# Recognition of CLEC12A by a minibinder

The target is C-type lectin domain family 12 member A (CLEC12A), an inhibitory receptor of myeloid cells.

Target sequence: MSEEVTYADLKFQDSSETKNIQEFDQVGVKEHKCKPCPEKWEWHEDSCYGEFEKSETWQQSDSTCSAHNASLVKIKNKSVLEFIKSKELYGYWLGLSPREDYKPGKELDETIISSDWFTGNTSDLNDVMYCGYIYYTYVYYGLCTSRKNVICEKLANPVKIESILMNKEPSERL

The binder is a small protein of 66 residues.

Starting design: MIVDVDISRDKDTGAYYAELTMDDGDVTFLPRPFFATEDEIREIYAMAEAGDPDLHAFLHELAARQ

The two are predicted to dock like this:
């Protein structure tokens, strides 16, 4: 049985390692503080979201996210959609598949729910392709060579609760 | 902000397509076609000319009537 540790005293402070050894020395309380998300990234459900106010093409934005071990946001369900809308983003690229034409063939809801999220290689995008972006609460398609801001997603780190319980430490006496 | 619109109609289906010009010069388009009356089409152009911020909602509401 582990404990009530589920949210008691969990700290989202550092990228963490084994550090609270000093508390063990004093009474054996050392908890490894485990941040689900990096600094300035926002945690929502199982993912972290990082915003970058830049002026980048879609391909550059994809590269920016990749450099953070992340990808452009995919609005895969209603919960993510509502989260993204709540941020009131104006002109941020999304991880929708680039298109070669500008005539949309899918409903917004189908696009969000469908498997039309980008999983391919960006090395061959051309100047006439169209990429999806969010403007406030609206999804539009614009030229992929246009410049917009960047929002990235990646899986959050799992919270390591067991180390807290097994150490019976000062943090346990909170 | 939308600063210009170009509405086209598909002769076979009667549906309209909206191409938008944003205030930063970007050309963008509404993700799905829509049906509208002639008065509603005129209203879209009037709202674009006035820089009416409600044009985003109006277009998406028309598209949702499907």
């Amino acid at each position: 049985m582990s404990e009530e540790v589920t949210y008691a005293d969990l700290k989202f402070q550092d990228s963490s390692e084994t550090k609270n050894i000093q508390e063990f020395d004093q009474v054996g309380v050392k908890e490894h503080k485990c941040k689900p998300c990096p600094e300035k990234w926002e945690w929502h459900e199982d993912s972290c979201y990082g915003e970058f106010e830049k002026s980048e093409t879609w391909q550059q934005s994809d590269s920016t996210c990749s450099a953070h071990n992340a990808s452009l946001v995919k609005i895969k369900n209603k919960s993510v959609l509502e989260f993204i809308k709540s941020k009131e983003l104006y002109g941020y690229w999304l991880g929708l598949s680039p298109r070669e034409d500008y005539k949309p063939g899918k409903e917004l809801d189908e696009t969000i729910i469908s498997s039309d999220w980008f999983t391919g290689n960006t090395s061959d995008l051309n100047d006439v392709m169209y990429c999806g972006y969010i403007y406030y609460t609206y999804v539009y398609y614009g030229l992929c060579t246009s410049r917009k801001n960047v929002i990235c997603e990646k899986l959050a780190n799992p919270v390591k609760i067991e180390s807290i319980l097994m150490n019976k430490e000062p943090s346990e006496r909170l | 902000m939308i600063v210009d619109v170009d509405i086209s109609r598909d002769k076979d289906t009667g549906a309209y397509y909206a191409e938008l010009t944003m205030d930063d010069g970007d050309v963008t388009f509404l993700p799905r076609p829509f049906f509208a009356t002639e008065d509603e089409i005129r209203e879209i152009y009037a709202m674009a000319e006035a820089g009416d911020p409600d044009l985003h909602a109006f277009l998406h509401e028309l598209a949702a009537r499907q």

The target's site centers on strands rich in tyrosine, including Y130, Y133, Y135, Y138, Y140 and Y141. The surrounding loops contribute Y102, L96 and I112, along with charged residues such as K103, E110 and K148. The starting binder lays its third strand against target Y141, backbone to backbone, and brings its second helix alongside Y138 and Y140. Throughout, residues numbered up to 66 belong to the binder, and higher numbers to the target.

All structures and binding effects described here are computed, not measured. Each mutant is made from the running best, the top design so far, and compared with it.

## The rim and the binder's loops

The predicted binding outlook for Y17K+D26Y is negative. In the starting design, binder Y17 lies against target K103, and D26 forms a salt bridge with target K148. The mutant has no reliable pose, so its contacts are unknown. It puts a positive charge beside one lysine and removes the negative partner of another, and either could be costly.

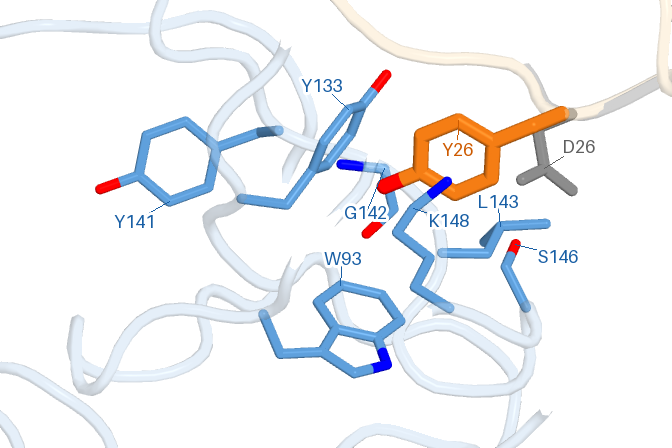
D26Y overlaid on the earlier pose near target Y133, L143 and K148, with the old side chain gray, the new one orange and target residues blue. Here and below, any dashes link polar atoms that lie close in one sampled model; some don't hold up in repeat predictions, and the text doesn't count them.

In the presence of K11E, predicted binding appears greatly enhanced, and this mutant becomes the running best. Neither lysine nor glutamate at this loop position makes a lasting contact with the target. Elsewhere, the backbone of binder P31 gains a hydrogen bond to target R99. The charge reversal may act through long-range electrostatics or the shape of the loop, but local contacts do not explain so large a gain.

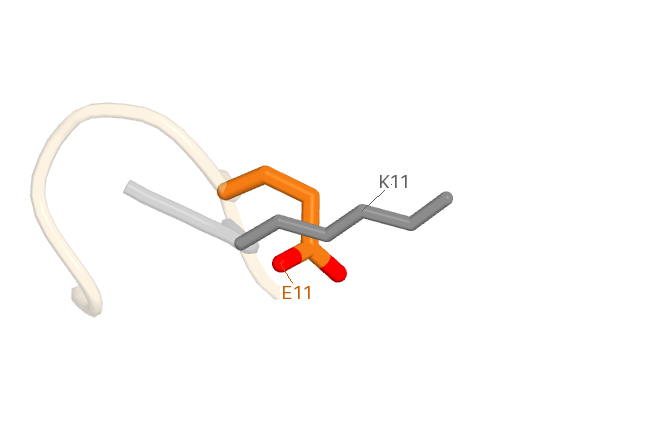
K11E, with no target residue close enough to be drawn.

For M1W+R32K, the affinity prediction is a steep decline from the running best. Binder M1 normally hydrogen-bonds through its backbone to target Y135, and R32 bonds to the backbone of target E110. The mutant cannot be placed with confidence. Tryptophan might crowd the terminus, and lysine offers fewer hydrogen-bond donors than arginine, but the pair does not separate these effects.

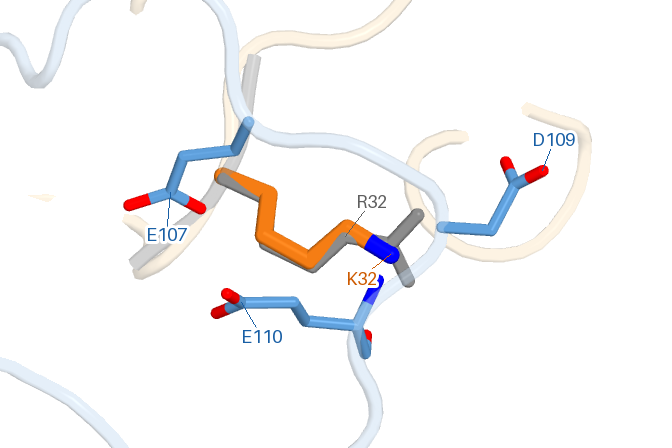
R32K overlaid on the earlier pose near target E107, D109 and E110.

Within the binder, F35Y sharply decreases predicted affinity. F35 sits in a loop without persistent target contact, and the tyrosine version yields no dependable complex. The interface offers no explanation, although an added hydroxyl could disturb the binder's own packing.

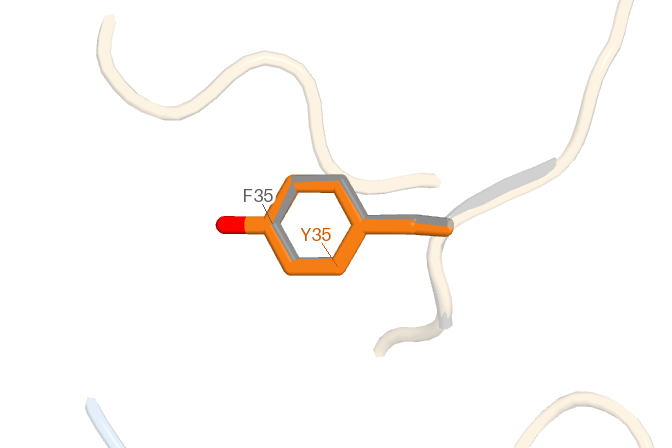
F35Y overlaid on the earlier pose, with no target residue within drawing range.

## Helix 2 and the binder's sheet

Per the model, binding after H60S moves far downward. H60, in helix 2, rests against target Y138 and Y140 and hydrogen-bonds to Y140. No convincing pose emerges with serine. Although polar, it is probably too short to reach the same partner, and it has no ring to lay against the tyrosines.

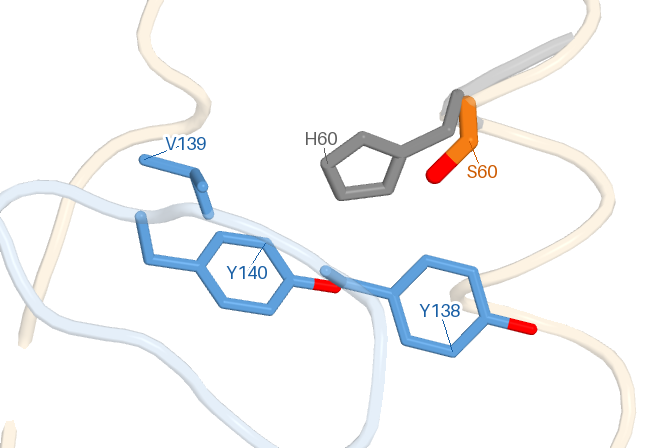
H60S overlaid on the earlier pose beside target Y138, V139 and Y140.

The binder with S8N+Y17Q is expected to bind much less avidly than the running best. S8, in strand 1, only grazes target K103, while Y17, in strand 2, packs against it. The mutant's placement is unresolved. Losing an aromatic face that can cover a lysine side chain is a plausible cause, though the asparagine may contribute.

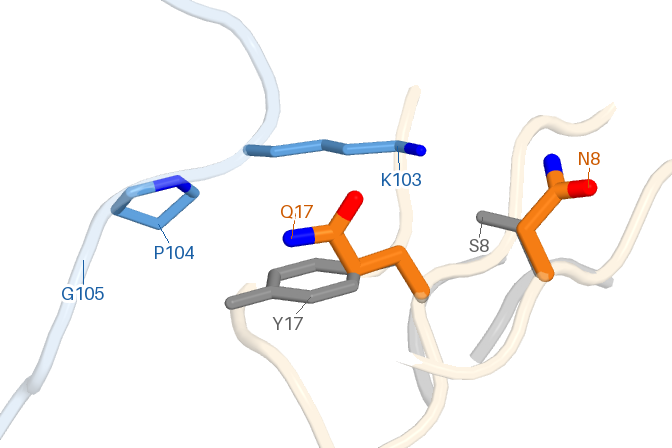
S8N+Y17Q overlaid on the earlier pose near target K103, P104 and G105.

For T28A, the predicted outlook is positive, and the edit joins K11E in the running best. T28, in strand 3, contacts target Y133 and Y140 and hydrogen-bonds to Y133 and the backbone of Y141. Alanine keeps only the Y140 packing, and the bond from binder P31 to target R99 also disappears. Meanwhile, binder F29 gains contact with target G142. The smaller side chain may let the strand settle more snugly, which would outweigh the lost hydrogen bonds.

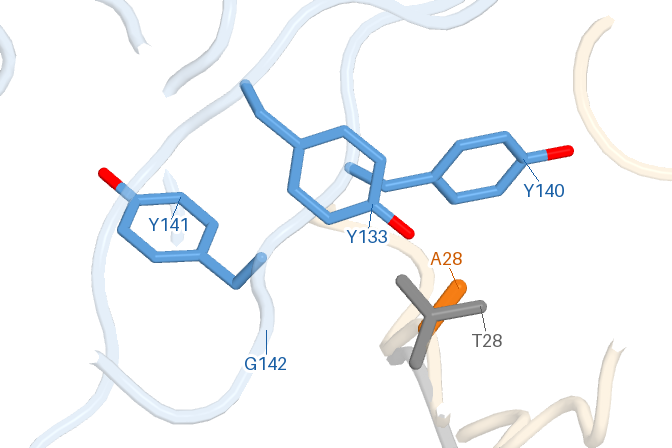
T28A among target Y133, Y140, Y141 and G142.

With Y17Q+A18I, modelled binding appears diminished. Binder Y17 now lies on target Y102 and P104, whereas glutamine merely brushes that loop. Isoleucine at position 18 loses even the alanine's light touch on Y102. Packing against target Y140 is gained by binder L30 and lost by P31. The result again suggests value in a ring at position 17, but no mutant changes that position alone.

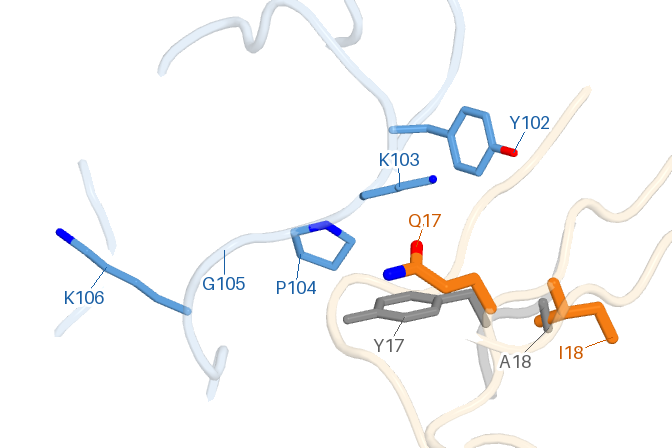
Y17Q+A18I beside target Y102, K103 and P104.

## The surface around target Y140 and Y141

Predicted affinity for P31K+R32Q falls far below that of the running best. Binder P31 nestles against target L108, V139, Y140 and Y141. Lysine keeps Y141 but otherwise turns to I112, with hydrogen bonds to S115 and, through its backbone, R99. Q32 packs on target E110 and bonds to its backbone, where arginine makes only glancing contact. Binder L30 picks up Y140, while F29 leaves G142. The new polar contacts seem a poor exchange for nonpolar packing at the center, though neither edit can be blamed alone.

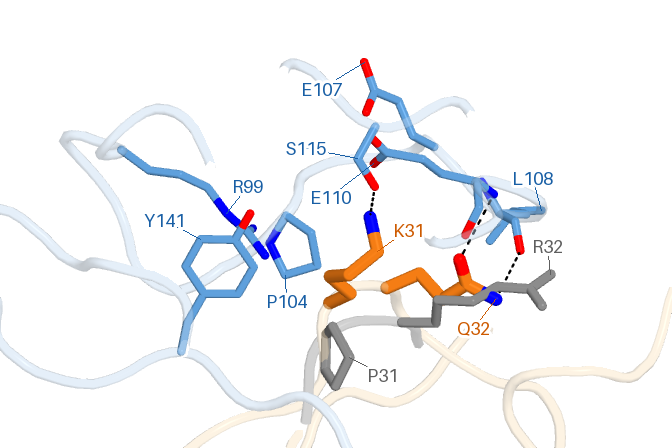
P31K+R32Q with target R99, L108, E110, S115 and Y141.

The H56F change greatly decreases the binder's computed affinity. H56, in helix 2, sits among target Y135, Y138 and Y140 and hydrogen-bonds to Y140. Phenylalanine touches the same rings and adds Y136, but cannot make that bond, and the pose shifts. Binder L20 leaves Y140, and F29 leaves Y102 and Y130. New contacts, including a salt bridge from binder D24 to target K148, do not compensate. The histidine's polar ring probably helps hold the binder in register.

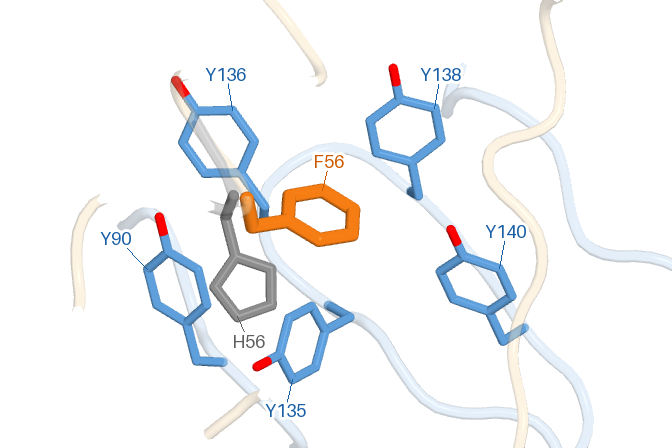
H56F near target Y135, Y136, Y138 and Y140, with the old binder laid onto the new pose.

After V27P+P31M, modelled binding moves upward, and both edits are carried forward with K11E and T28A. V27 only skims target Y133, Y141 and G142, whereas proline packs against L143. M31 retains the contacts with target V139, Y140 and Y141 but gives up L108. Both new side chains are nonpolar, as suits these surfaces, and proline may also stiffen the end of strand 3. Their separate contributions are unknown.

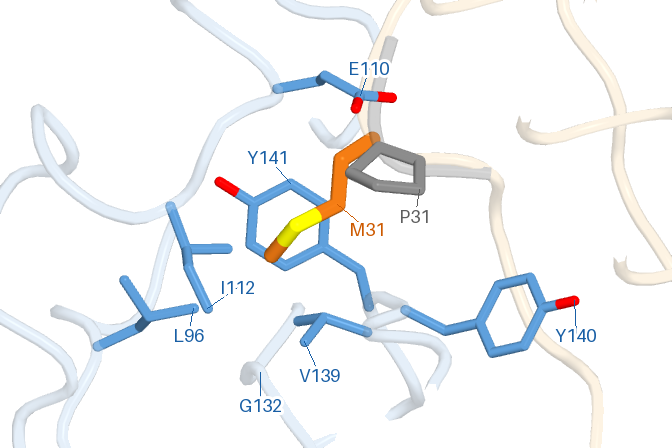
P31M beside target I112, V139, Y140 and Y141.

According to the prediction, the binder with M22F should bind far less avidly than the running best. M22, in strand 2, leans on target Y135. Phenylalanine keeps that contact and adds Y140, so the contacts alone do not account for the loss. A rigid ring may fit poorly in a space to which methionine can adapt.

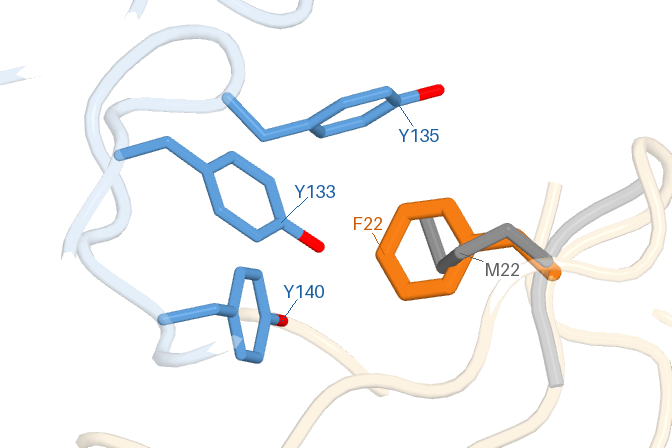
M22F near target Y133, Y135 and Y140.

The computed outlook for H60Y is negative. Tyrosine keeps the packing on target Y138, reaches L108 and hydrogen-bonds to the backbone of V139, but loses both of the histidine's interactions with Y140. It suffers less than serine did on an earlier background. Together, the two suggest that a ring is useful here and that histidine has the size and polarity to engage Y140.

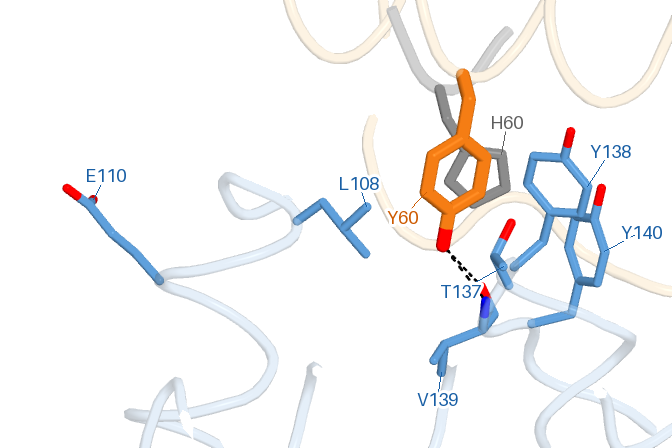
H60Y with target L108, Y138, V139 and Y140.

## The tyrosine cluster and its margins

In the presence of M31S+H56M, predicted binding appears severely diminished, and no trustworthy pose remains. Serine removes most of the side chain that covers target V139, Y140 and Y141. Methionine replaces the binder histidine that hydrogen-bonds to Y140. The pair probably weakens the hold on that tyrosine from two directions.

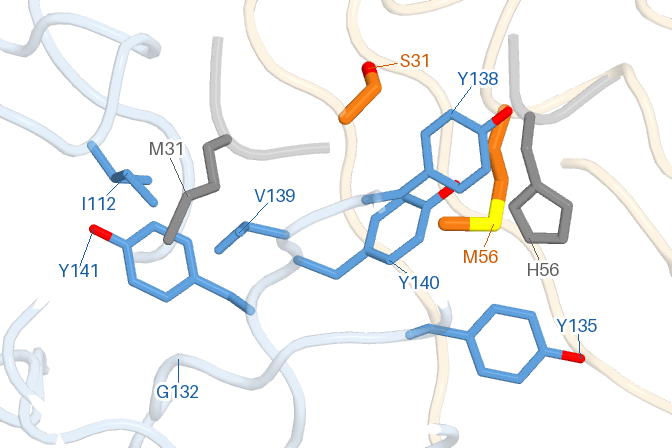
M31S+H56M overlaid on the earlier pose near target Y135, Y138, V139, Y140 and Y141.

For F29V+H56I, the computed affinity shows a large decline. Binder F29 spans target Y102, Y130, Y141 and G142, while its backbone pairs with Y141. Valine could keep the backbone bond but is unlikely to cover that surface. Isoleucine, like the other replacements for H56, cannot hydrogen-bond through its side chain. The complex is too uncertain to show which loss matters more.

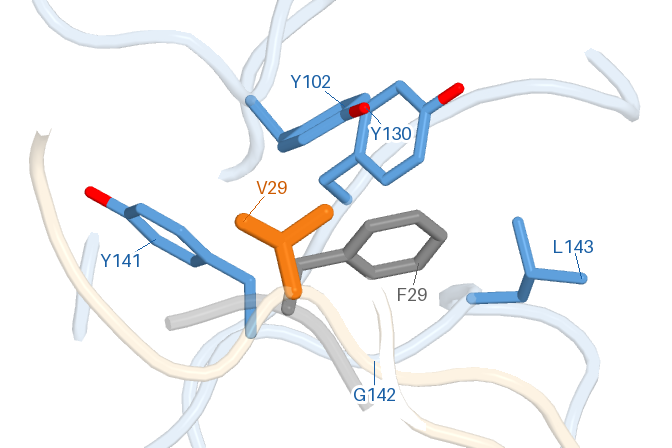
F29V overlaid on the earlier pose among target Y102, Y130, Y141 and G142.

On its own, R32K leaves predicted affinity essentially unaltered, and the running best keeps arginine. Arginine lies against target E110, and lysine rests on L108 instead. This loop position seems to accept either long, positive side chain. That points toward M1W as the trouble in the earlier pair, although the background has since changed.

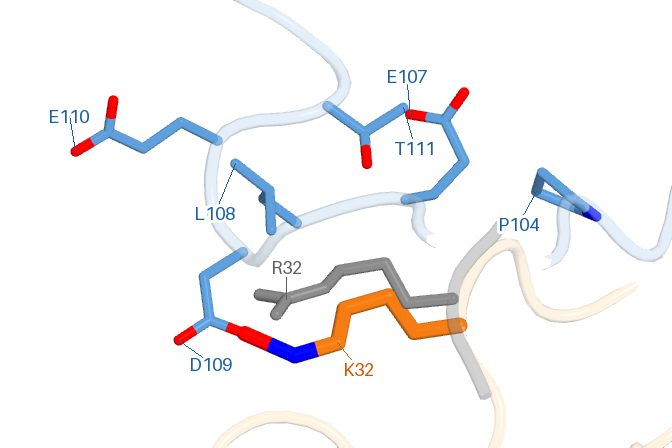
R32K near target L108, D109 and E110.

Per the model, L30F moves binding steeply downward. Binder L30 has only marginal contact with target Y140, and phenylalanine packs against it directly. However, binder M31 trades V139 and Y140 for R99 and Y102, and H60 loses its hydrogen bond to Y140. The larger ring appears to gain its contact by displacing more useful ones.

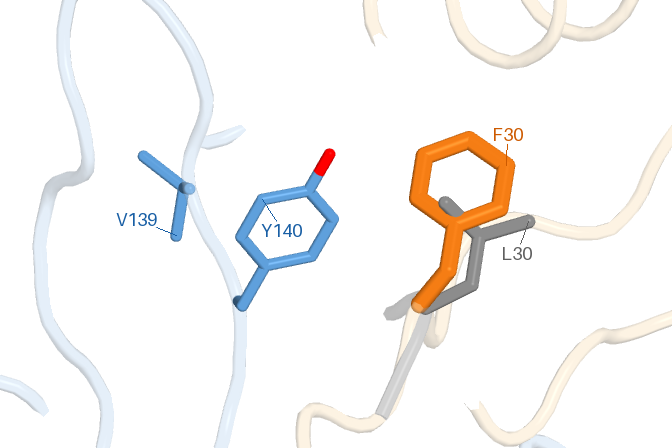
L30F beside target V139 and Y140.

The binder with E19Q+A57V is predicted to bind less avidly than the running best. Position 19, in strand 2, just reaches target Y102 with either side chain. Valine at position 57 turns a faint contact with target Y138 into real packing, so the contacts do not explain the decline. The lost negative charge could matter, as could placing a β-branched residue in helix 2.

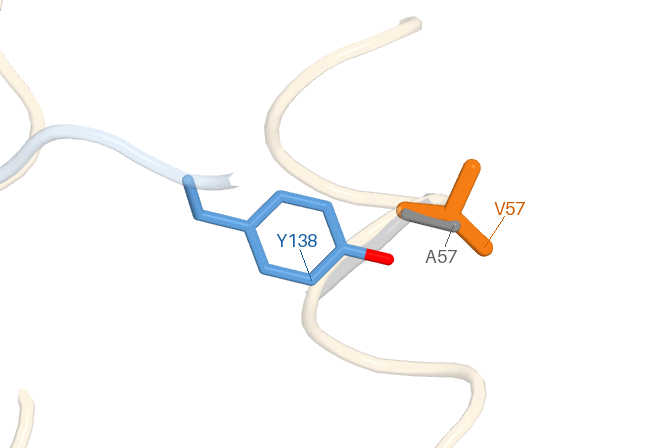
A57V next to target Y138.

For M1F+A57I, the predicted outlook is strongly negative, with no well-defined pose. M1 bonds to target Y135 through its backbone, and A57 sits at the edge of Y138. Each edit echoes an earlier unfavorable pair, with an aromatic ring at the terminus or a branched residue in the helix. Crowding is plausible at both positions, but neither is tested alone.

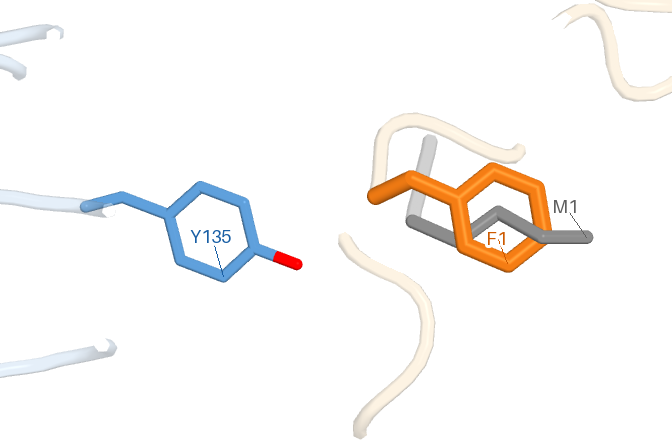
M1F overlaid on the earlier pose beside target Y135.

## The assembled interface

The best design overall carries K11E+V27P+T28A+P31M. It is predicted to bind far better than the starting design, and its interface is modelled with confidence.

Final design: MIVDVDISRDEDTGAYYAELTMDDGDPAFLMRPFFATEDEIREIYAMAEAGDPDLHAFLHELAARQ

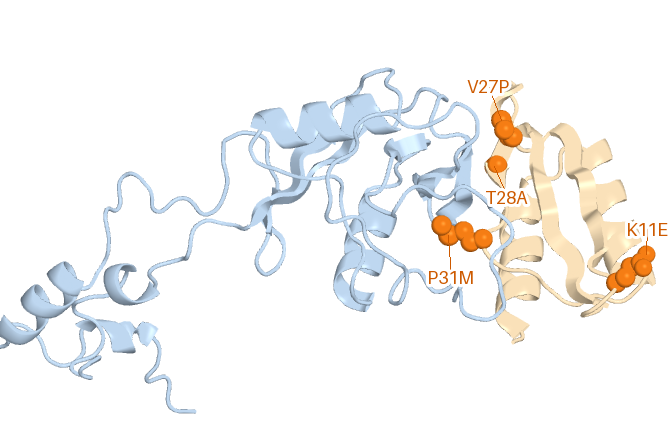
The final complex, with the target pale blue, the binder pale orange and the side chains that differ from the start as orange spheres.

## What the target wants from a binder

The predictions favor a close fit around target Y140 and Y141. Binder F29 pairs its backbone with Y141 and spreads its ring toward Y102, Y130 and G142. Beside it, a small alanine suits position 28, and the nonpolar pair P27 and M31 covers L143 and the stretch from V139 to Y141. From helix 2, H56 and H60 combine ring packing with hydrogen bonds to Y140, and every mutant replacing either is predicted to bind worse. L20 and the flexible M22 complete the cover on Y140 and Y135.

At the rim, the favored design keeps aromatic Y17 against target K103, acidic D26 opposite K148 and M1 beside Y135, though evidence for these comes only from paired edits. Position 32 accepts arginine or lysine. Away from the interface, glutamate is strongly preferred to lysine at position 11, and phenylalanine to tyrosine at position 35, for reasons the contacts do not establish.

The predictions argue against aromatic bulk at positions 22 and 30 and, less certainly, against rings at position 1, branched residues at 57 and polar residues at 31. On this tyrosine-rich surface, an added contact often accompanies weaker predicted binding, so an edit is best judged by whether the arrangement around Y140 survives it.